# Reshaping a nanobody against a Pseudomonas GAD-like domain protein

The target, a GAD-like domain protein from Pseudomonas, has this sequence: MRDEYLELFIDNMGEATSRREVPASSIDKYRGVLPDRLLAYWQQEGWAGYAGGRFWTVDPDEYTPLLREWIKRSELADIDDYHVIGRTGFGTFYLWGQRYHRKVTVSCADNWVLAMKGEVHTPNPDPDRSLGVFFAMAEPDDFDFEDIEENYLFERAVQRLGPLSESEMYGFVPALSAGGQARIENLQKLDVNVHLMILHQLSHG

The starting binder is a 113-residue nanobody: EVQLVESGGGVVQPGGSLRLSCVASRIIVIGAPKAWYRQTPGNQRDWLATIYSNGIPYYADSVKGRFTVSRDNAKNTVYLQMNSLRPEDTALYYCRDRSTGYWGQGTLVTVSS

Folding the sequences together gives this model.
């Protein structure tokens, strides 16, 4: 049965458009590492895409090793051990710290890391509530990407390039870090892992 | 929550220069894009410039060549250097953080003789 946080998430984001069952071994692996509420959502909903592919819950094993390379560029690497729990269709990633249970956001596309300075060093008194609030507050526009004129790209990307599968993202070619512009004409539908490795080389080389 | 504070506004004569600052606080931010806007009474905010994490800037045609945006990631600060100021540059100038969508309160620039 969905809790009130997940019900609000579904009201705002719609039912999953794609889902994959989560193995019991993955749930067991992350018990005591990630909030129990997230693991319950994995059991109930799977790893899934929402709002046409704007937001995805993901297998942390698939992304965490590479996303930690972005974390290493900041003081956050000395604070907590972060695990990827979600992503957008444009390569923004949501990470969760296992020590303090605080969220960190990484945009691989435009190469930034965001964390709340007053929170990341202090234990979260209620990780399940914080995780629930993240889902309850989610809206489709939160997971979109703005072009250079600050207009949303997702609907235009779907119309031009087709919908995303769980292995795909919309990425800029040339990459923003290589001087590309955030414009619909420069978007391609790309394999997420291949494109992340390219973005890593461009940002960390 | 994130706070953005613009500063550096003031009164200058035509042809003068000002340097605006936008400081982000309460966050650990590495390279979040920032944008500058301005607004005159009765009008919508006009986009002026955006600077990305790698320091690459983009400008509106109306200010290209006169305004320069730069950033200091260590200070969580973005700057707008405004040169060759004209009376029509008189406006309230805003900084926007594109990772959060948050706006600052604005800093007033007045260009008059």
């Amino acid at each position: 049965m969905r809790d009130e946080y997940l019900e609000l998430f579904i009201d705002n984001m719609g039912e999953a458009t794609s889902r994959r069952e989560v193995p019991a071994s993955s749930i067991d692996k992350y018990r005591g590492v990630l909030p129990d509420r997230l693991l319950a959502y994995w059991q109930q909903e799977g790893w899934a895409g929402y709002a046409g592919g704007r937001f995805w819950t993901v297998d942390p094993d698939e992304y965490t090793p590479l996303l930690r390379e972005w974390i290493k560029r900041s003081e956050l690497a000395d604070i907590d051990d972060y695990h990827v729990i979600g992503r957008t269709g444009f390569g923004t990633f949501y990470l969760w710290g296992q020590r303090y249970h605080r969220k960190v956001t990484v945009s691989c596309a435009d190469n930034w890391v965001l964390a709340m300075k007053g929170e990341v060093h202090t234990p979260n008194p209620d990780p399940d509530r914080s995780l629930g609030v993240f889902f309850a507050m989610a809206e489709p526009d939160d997971f979109d990407f703005e072009d250079i004129e600050e207009n949303y790209l997702f609907e235009r990307a779907v119309q031009r390039l087709g919908p995303l599968s769980e292995s795909e993202m919309y990425g800029f070619v040339p990459a923003l870090s290589a001087g590309g512009q955030a414009r619909i004409e420069n978007l391609q539908k790309l394999d997420v892992n291949v494109h992340l490795m390219i973005l890593h080389q461009l940002s960390h080389g | 929550e994130v706070q953005l504070v613009e500063s550096g506004g003031g009164v200058v004569q035509p042809g003068g220069s000002l340097r605006l600052s936008c400081v982000a606080s309460r966050i650990i931010v590495i390279g979040a894009p920032k944008a500058w806007y301005r607004q005159t009474p009765g009008n919508q905010r006009d986009w002026l410039a955006t600077i990305y994490s790698n320091g690459i800037p983009y400008y509106a045609d109306s200010v290209k060549g006169r305004f320069t945006v730069s950033r200091d990631n260590a200070k969580n600060t973005v700057y707008l250097q405004m040169n060759s100021l004209r009376p029509e540059d008189t406006a309230l100038y805003y900084c926007r953080d594109r990772s959060t969508g948050y706006w600052g309160q604005g800093t007033l620039v007045t260009v008059s003789s």

The site on the target includes a strand from Asn111 to Met116, a helical patch at Glu75 and Leu76, and an acidic loop from Glu146 to Glu150. The binder's CDR1 runs along the strand, CDR2 reaches Asp110 and the loop around Gly180, and CDR3 faces the acidic loop. Numbering is sequential along each chain, without an antibody scheme.

None of these binders has been made or assayed, so every structure and binding effect is a prediction. All replacements are in the binder, and each mutant is built on and compared with the baseline, the best design up to that point.

## 1. Arg26→Lys/Gly31→Ser/Arg98→Tyr

Following Arg26→Lys/Gly31→Ser/Arg98→Tyr, the complex is predicted to be much less stable. In the baseline, Arg26 makes a main-chain hydrogen bond with the target's Lys117, Gly31 skims Asp110 to Trp112, and Arg98 forms a salt bridge with Glu146. The mutant cannot be placed reliably, so its contacts are unknown. Removing a positive charge beside an acidic loop is a plausible cause, though the other replacements may contribute.

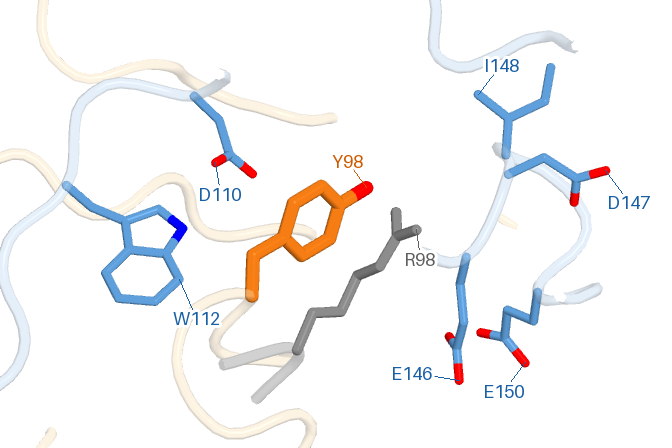
Arg98→Tyr near the target's Glu146, Asp147 and Glu150, with the old side chain gray, the new one orange and target residues blue. Each close-up shows one of several predicted models, with close polar atoms joined by dashes; a bond that most other predictions lack is treated as absent in the text.

## 2. Arg26→Lys/Ser53→Ala/Ile56→Leu

Introducing Arg26→Lys/Ser53→Ala/Ile56→Leu lowers the predicted affinity. Lys26 keeps the bond to the target's Lys117, as expected of a main-chain interaction, and position 56 stays peripheral. In CDR2, Ala53 still lies against the target's Asn111 but has no hydroxyl to bond with the backbone of Asp110. That is the clearest loss, although it is not tested alone.

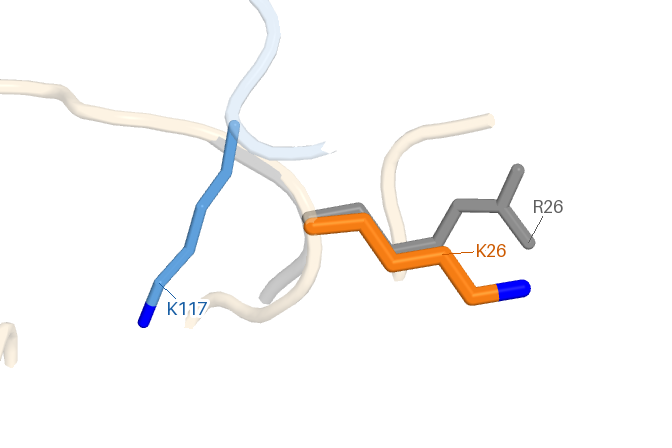
Arg26→Lys beside the target's Lys117.

## 3. Gly31→Leu/Tyr52→Arg

In the Gly31→Leu/Tyr52→Arg variant, the binder's modelled hold is weaker. Both original residues make only glancing contact, Gly31 with the target's strand and Tyr52 with Asp110, Ile148 and Ala182. No dependable binding geometry emerges for the mutant. Leucine may crowd the strand, or arginine may suit the partly nonpolar surface poorly, but the contacts cannot settle this.

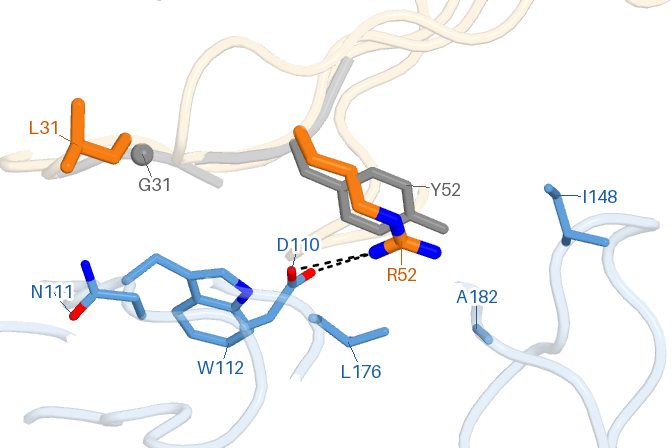
Tyr52→Arg and Gly31→Leu, with the target's Asp110, Asn111, Trp112 and Ile148.

## 4. Ile30→Tyr/Pro33→His

The Ile30→Tyr/Pro33→His variant is expected to bind far less strongly, and its position on the target is uncertain. In the baseline, Ile30 rests on the target's Ser74 and pairs its backbone with Val113, while Pro33 sits against Trp112. Two aromatic rings may be too much for this closely fitted stretch of CDR1, and losing proline could also loosen the loop.

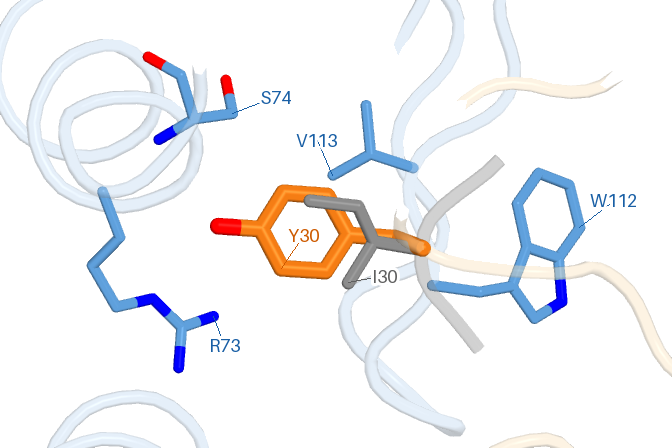
Ile30→Tyr near the target's Ser74, Trp112 and Val113.

## 5. Ile28→Val/Pro33→Gln/Arg98→His

For Ile28→Val/Pro33→Gln/Arg98→His, predicted binding is much lower, again without a trustworthy model of the complex. Valine offers less surface where Ile28 meets the target's Glu75, Leu76 and Lys117. Glutamine replaces the proline ring against Trp112, and histidine, short and mostly neutral, is a poor substitute in the salt bridge to Glu146. Any of these could be responsible.

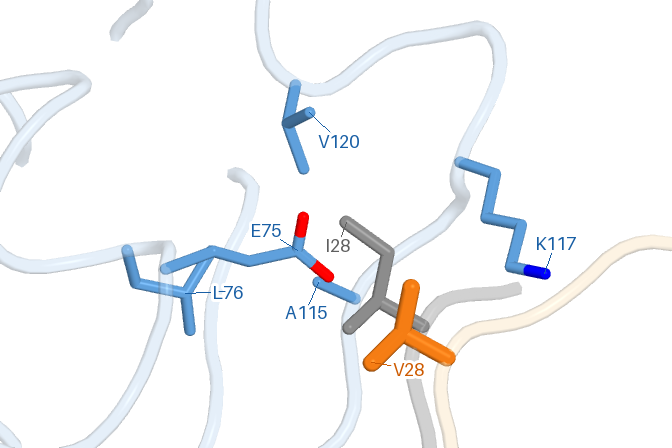
Ile28→Val among the target's Glu75, Leu76, Ala115 and Lys117.

## 6. Tyr52→Leu/Ser53→Leu/Tyr58→Leu

With Tyr52→Leu/Ser53→Leu/Tyr58→Leu, computed binding suffers badly, and no convincing arrangement is found. Leucine cannot reproduce the side-chain hydrogen bonds from Ser53 and Tyr58 to the target backbone at Asp110 and Gly180, and it lacks the flat ring that Tyr58 lays on Ile148 and Gln181. This face of CDR2 seems to need more than hydrophobic bulk.

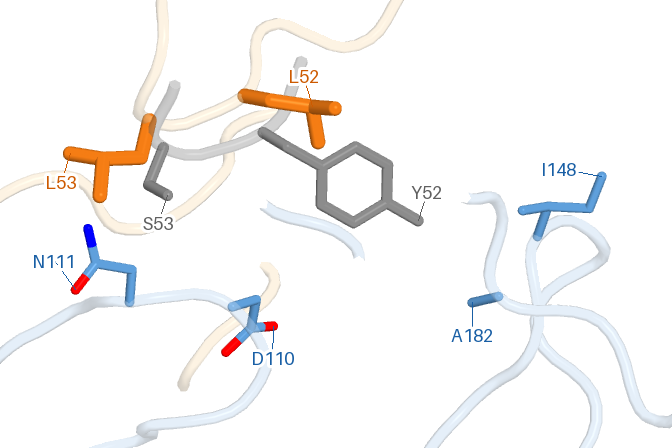
Ser53→Leu and Tyr52→Leu, with the target's Asp110, Asn111, Ile148 and Ala182.

## 7. Ile30→Thr/Gly101→Lys

Following Ile30→Thr/Gly101→Lys, the modelled complex is more stable. Thr30 gives up the packing on the target's Ser74 and here only brushes Val113. In CDR3, Gly101 had no lasting contact, whereas Lys101 reaches toward Met137, Glu139 and Asp142, where a positive charge should be welcome. Elsewhere the binder's Ala35 and Trp47 settle against the acidic loop, while Tyr37 loses its hydrogen bond to Glu150.

The direct contacts are too light to explain the gain or assign it to one replacement. Both are carried into the new baseline.

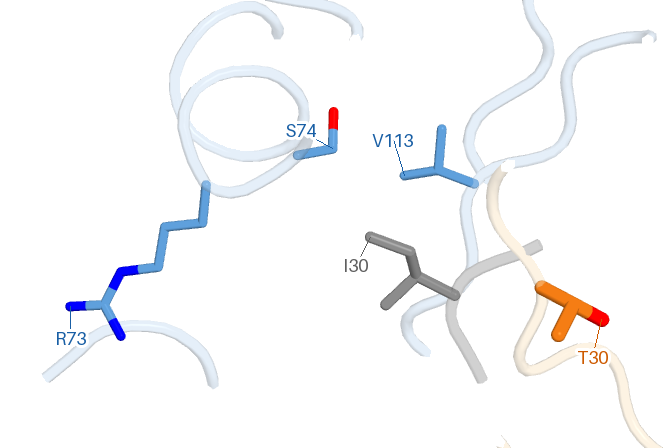
Ile30→Thr beside the target's Arg73, Ser74 and Val113.

## 8. Ile28→Tyr/Ser99→Ala

Introducing Ile28→Tyr/Ser99→Ala leaves the predicted affinity about where it was. Tyr28 keeps the main-chain bond to the target's Ala115 and now packs on that residue, but lets go of Leu76 and Val120. Ala99 retains Trp112 and loses Leu114, which the binder's Thr100 picks up. Contacts appear to be traded evenly, and the baseline stands.

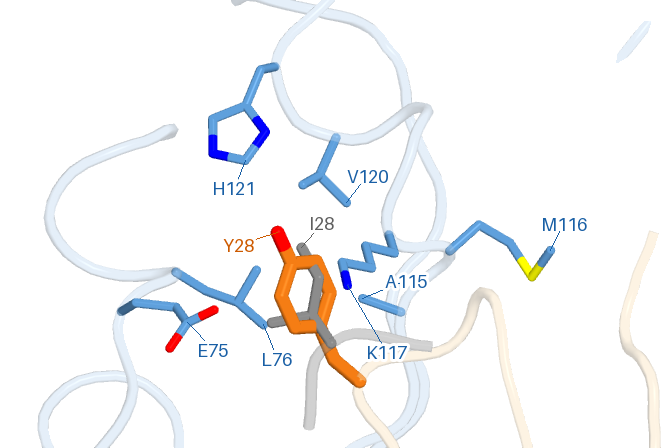
Ile28→Tyr with the target's Glu75, Leu76, Ala115, Lys117 and Val120.

## 9. Ile28→Tyr/Ala32→Gly

In the Ile28→Tyr/Ala32→Gly variant, the predicted grip is weaker. Tyr28 keeps all of isoleucine's partners and adds the target's Ile79 and Ala115. Gly32, however, lacks the methyl group that rested on Trp112, and the binder's Ala35 and Trp47 lose their packing on the acidic loop. Since the previous mutant tolerates Tyr28, suspicion falls on the glycine, which may also make CDR1 more flexible.

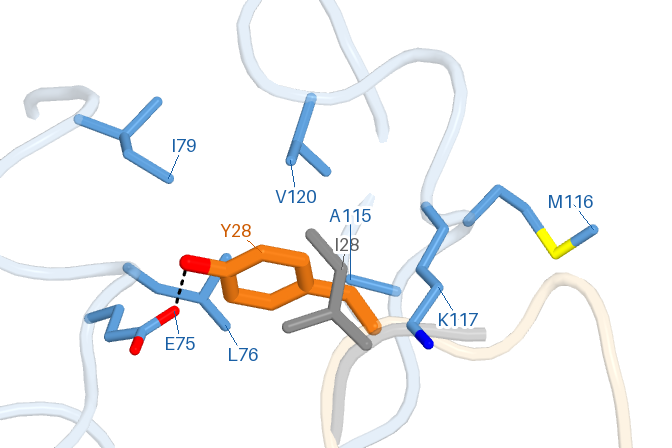
Ile28→Tyr with the target's Glu75, Leu76, Ile79, Ala115 and Lys117.

## 10. Ile28→Tyr/Ala35→Ser/Ser53→Asn

The Ile28→Tyr/Ala35→Ser/Ser53→Asn variant is expected to bind more strongly. Ala35 merely leaned on the target's Glu150, whereas Ser35 hydrogen-bonds to it, a better match for a carboxylate. The binder's Tyr37 regains its bond to that glutamate, though Thr50 loses one. Asn53 bonds to the target backbone at Asn111 instead of Asp110, and Tyr28 lies between Leu76, Ala115 and Lys117.

The new hydroxyl is an attractive explanation, but it is not isolated. All three replacements join the baseline.

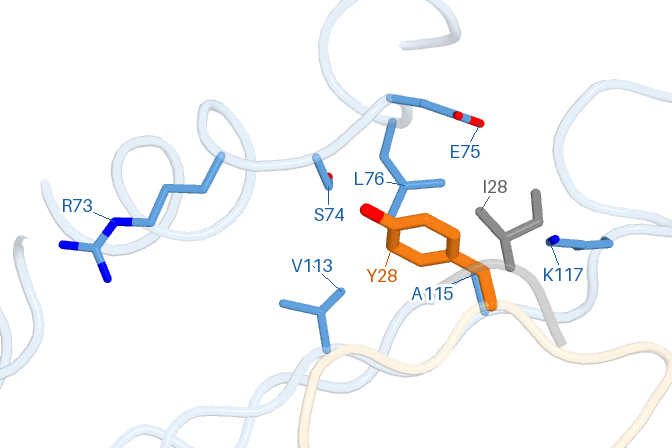
Ile28→Tyr beside the target's Glu75, Leu76, Ala115 and Lys117.

## 11. Ser99→Ala

For Ser99→Ala alone, computed binding is higher. Alanine stays on the target's Trp112 and gives up Leu114, while the binder's Arg98 gains packing on Glu146 and Glu150, and Tyr52 on Ile148. The serine had no hydrogen bond to the target, so dropping its hydroxyl may favor contact with the indole and let CDR3 seat better. Mutant 8 shows no net gain with this replacement, so the benefit may depend on context. Ala99 enters the baseline.

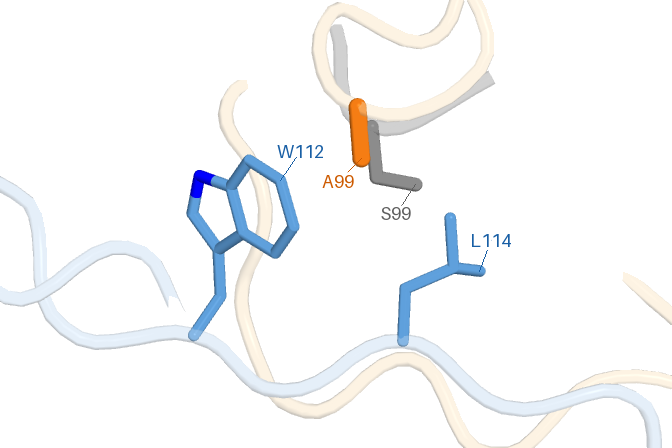
Ser99→Ala next to the target's Trp112 and Leu114.

## 12. Ala32→Gly/Ser35→Ala

With Ala32→Gly/Ser35→Ala, predicted binding suffers severely. Gly32 scarcely reaches the target's Trp112, and Ala35 cannot hydrogen-bond to Glu150. The disturbance spreads along CDR1: Ile27 leaves Met116, and Thr30 loses the bonds it makes to the Val113 backbone in the baseline. New packing by the binder's Tyr28 and Val29 does not compensate, suggesting that proper seating on the strand matters more than extra contact.

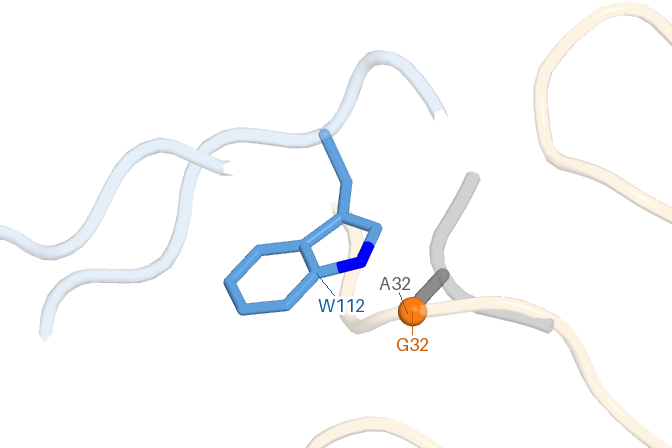
Ala32→Gly facing the target's Trp112.

## 13. Val29→Ile

Following Val29→Ile, the complex is predicted to be about equally stable. In CDR1, Val29 only grazes the target's Val113 and Leu114, and the longer isoleucine packs against Leu114. Meanwhile the binder's Tyr28 loses Val120 and Tyr52 loses Ile148, perhaps cancelling the gain. The baseline keeps valine.

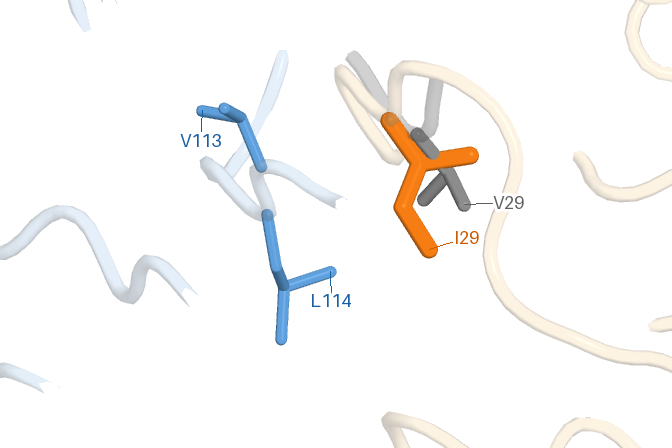
Val29→Ile beside the target's Val113 and Leu114.

## 14. Val29→Leu

Introducing Val29→Leu sharply lowers the predicted affinity. Leucine packs on the target's Trp112 and Leu114, but the binder's Trp47, Thr50 and Tyr52 all lose their interactions with Ile148. Because isoleucine is the same size and is tolerated, shape is the likelier problem. Valine and isoleucine branch at the beta carbon and favor an extended backbone, while leucine branches farther out and may lever the binder off the acidic loop.

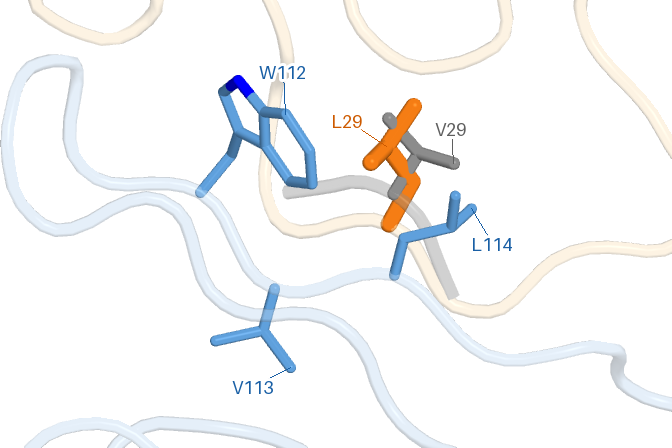
Val29→Leu with the target's Trp112, Val113 and Leu114.

## 15. Val29→Ile/Ala32→Gly/Ser35→Ala

In the Val29→Ile/Ala32→Gly/Ser35→Ala variant, the modelled hold is far weaker. Packing on the target's Trp112 fades at position 32, and the bond to Glu150 disappears at position 35. Ile29 now meets Ser74 and Val113, and the binder's Ile27 leaves Leu114 and Met116, as though CDR1 has slipped. Isoleucine, neutral alone, does not rescue the pair from mutant 12.

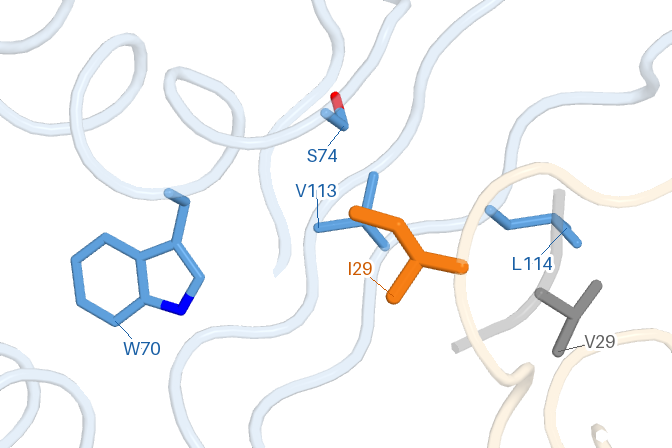
Val29→Ile with the target's Trp70, Ser74, Val113 and Leu114.

## 16. Arg98→Ser

The Arg98→Ser variant is expected to bind less strongly. Arg98 forms salt bridges with the target's Glu146 and Glu150 and hydrogen-bonds to the Glu146 backbone, while the short, neutral serine hardly reaches either. The binder also loses the main-chain pairing of Thr30 with Val113 and the bond from Lys101 to the Asp141 backbone. This single replacement supports a need for reach and positive charge here, consistent with the tyrosine and histidine mutants.

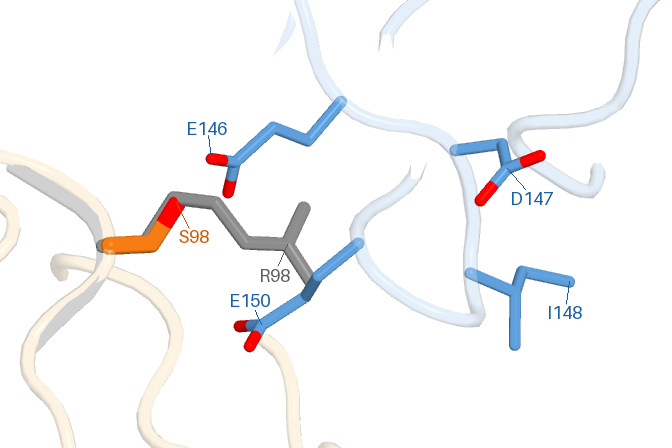
Arg98→Ser facing the target's Glu146, Asp147, Ile148 and Glu150.

## The resulting binder

The best design is mutant 11, which carries Ile28→Tyr/Ile30→Thr/Ala35→Ser/Ser53→Asn/Ser99→Ala/Gly101→Lys. It is predicted to bind far better than the starting nanobody, and its interface is modelled with confidence.

Its sequence is: EVQLVESGGGVVQPGGSLRLSCVASRIYVTGAPKSWYRQTPGNQRDWLATIYNNGIPYYADSVKGRFTVSRDNAKNTVYLQMNSLRPEDTALYYCRDRATKYWGQGTLVTVSS

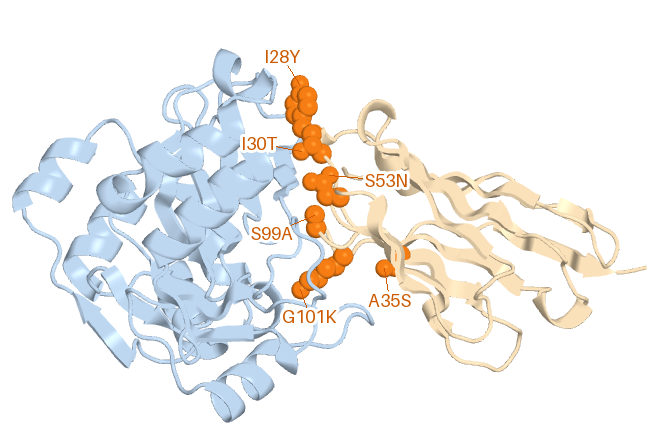
The whole final complex, with the target pale blue, the binder pale orange and the side chains that differ from the start as orange spheres.

## What this target wants from a binder

The predictions favor a CDR1 that lies closely along the target's strand, with the main chain of Arg26, Tyr28 and Thr30 bonded to Lys117, Ala115 and Val113. The binder's Ile27 covers Leu114 and Met116, position 28 accepts isoleucine or tyrosine, and position 29 prefers a beta-branched residue. Around the target's Trp112, small nonpolar side chains do well, namely Ala32 and Ala99.

At the acidic loop, the models favor positive charge and hydrogen-bond donors. Arg96 and Arg98 pair with the target's Glu146 and Glu150, and Ser35 and Tyr37 offer hydroxyls to Glu150. Trp47, Tyr52 and Tyr58 cover the target's Ile148, while a small polar residue at position 53 reaches the backbone around Asn111.

The clearest things to avoid, on these predictions, are leucine at 29 and the loss of arginine at 98. Glycine at 32, larger residues at 31, replacement of Pro33 and a leucine-rich CDR2 also fare poorly, though only in combinations. Extra local contact is not favored when it unseats the binder from the strand or the acidic loop.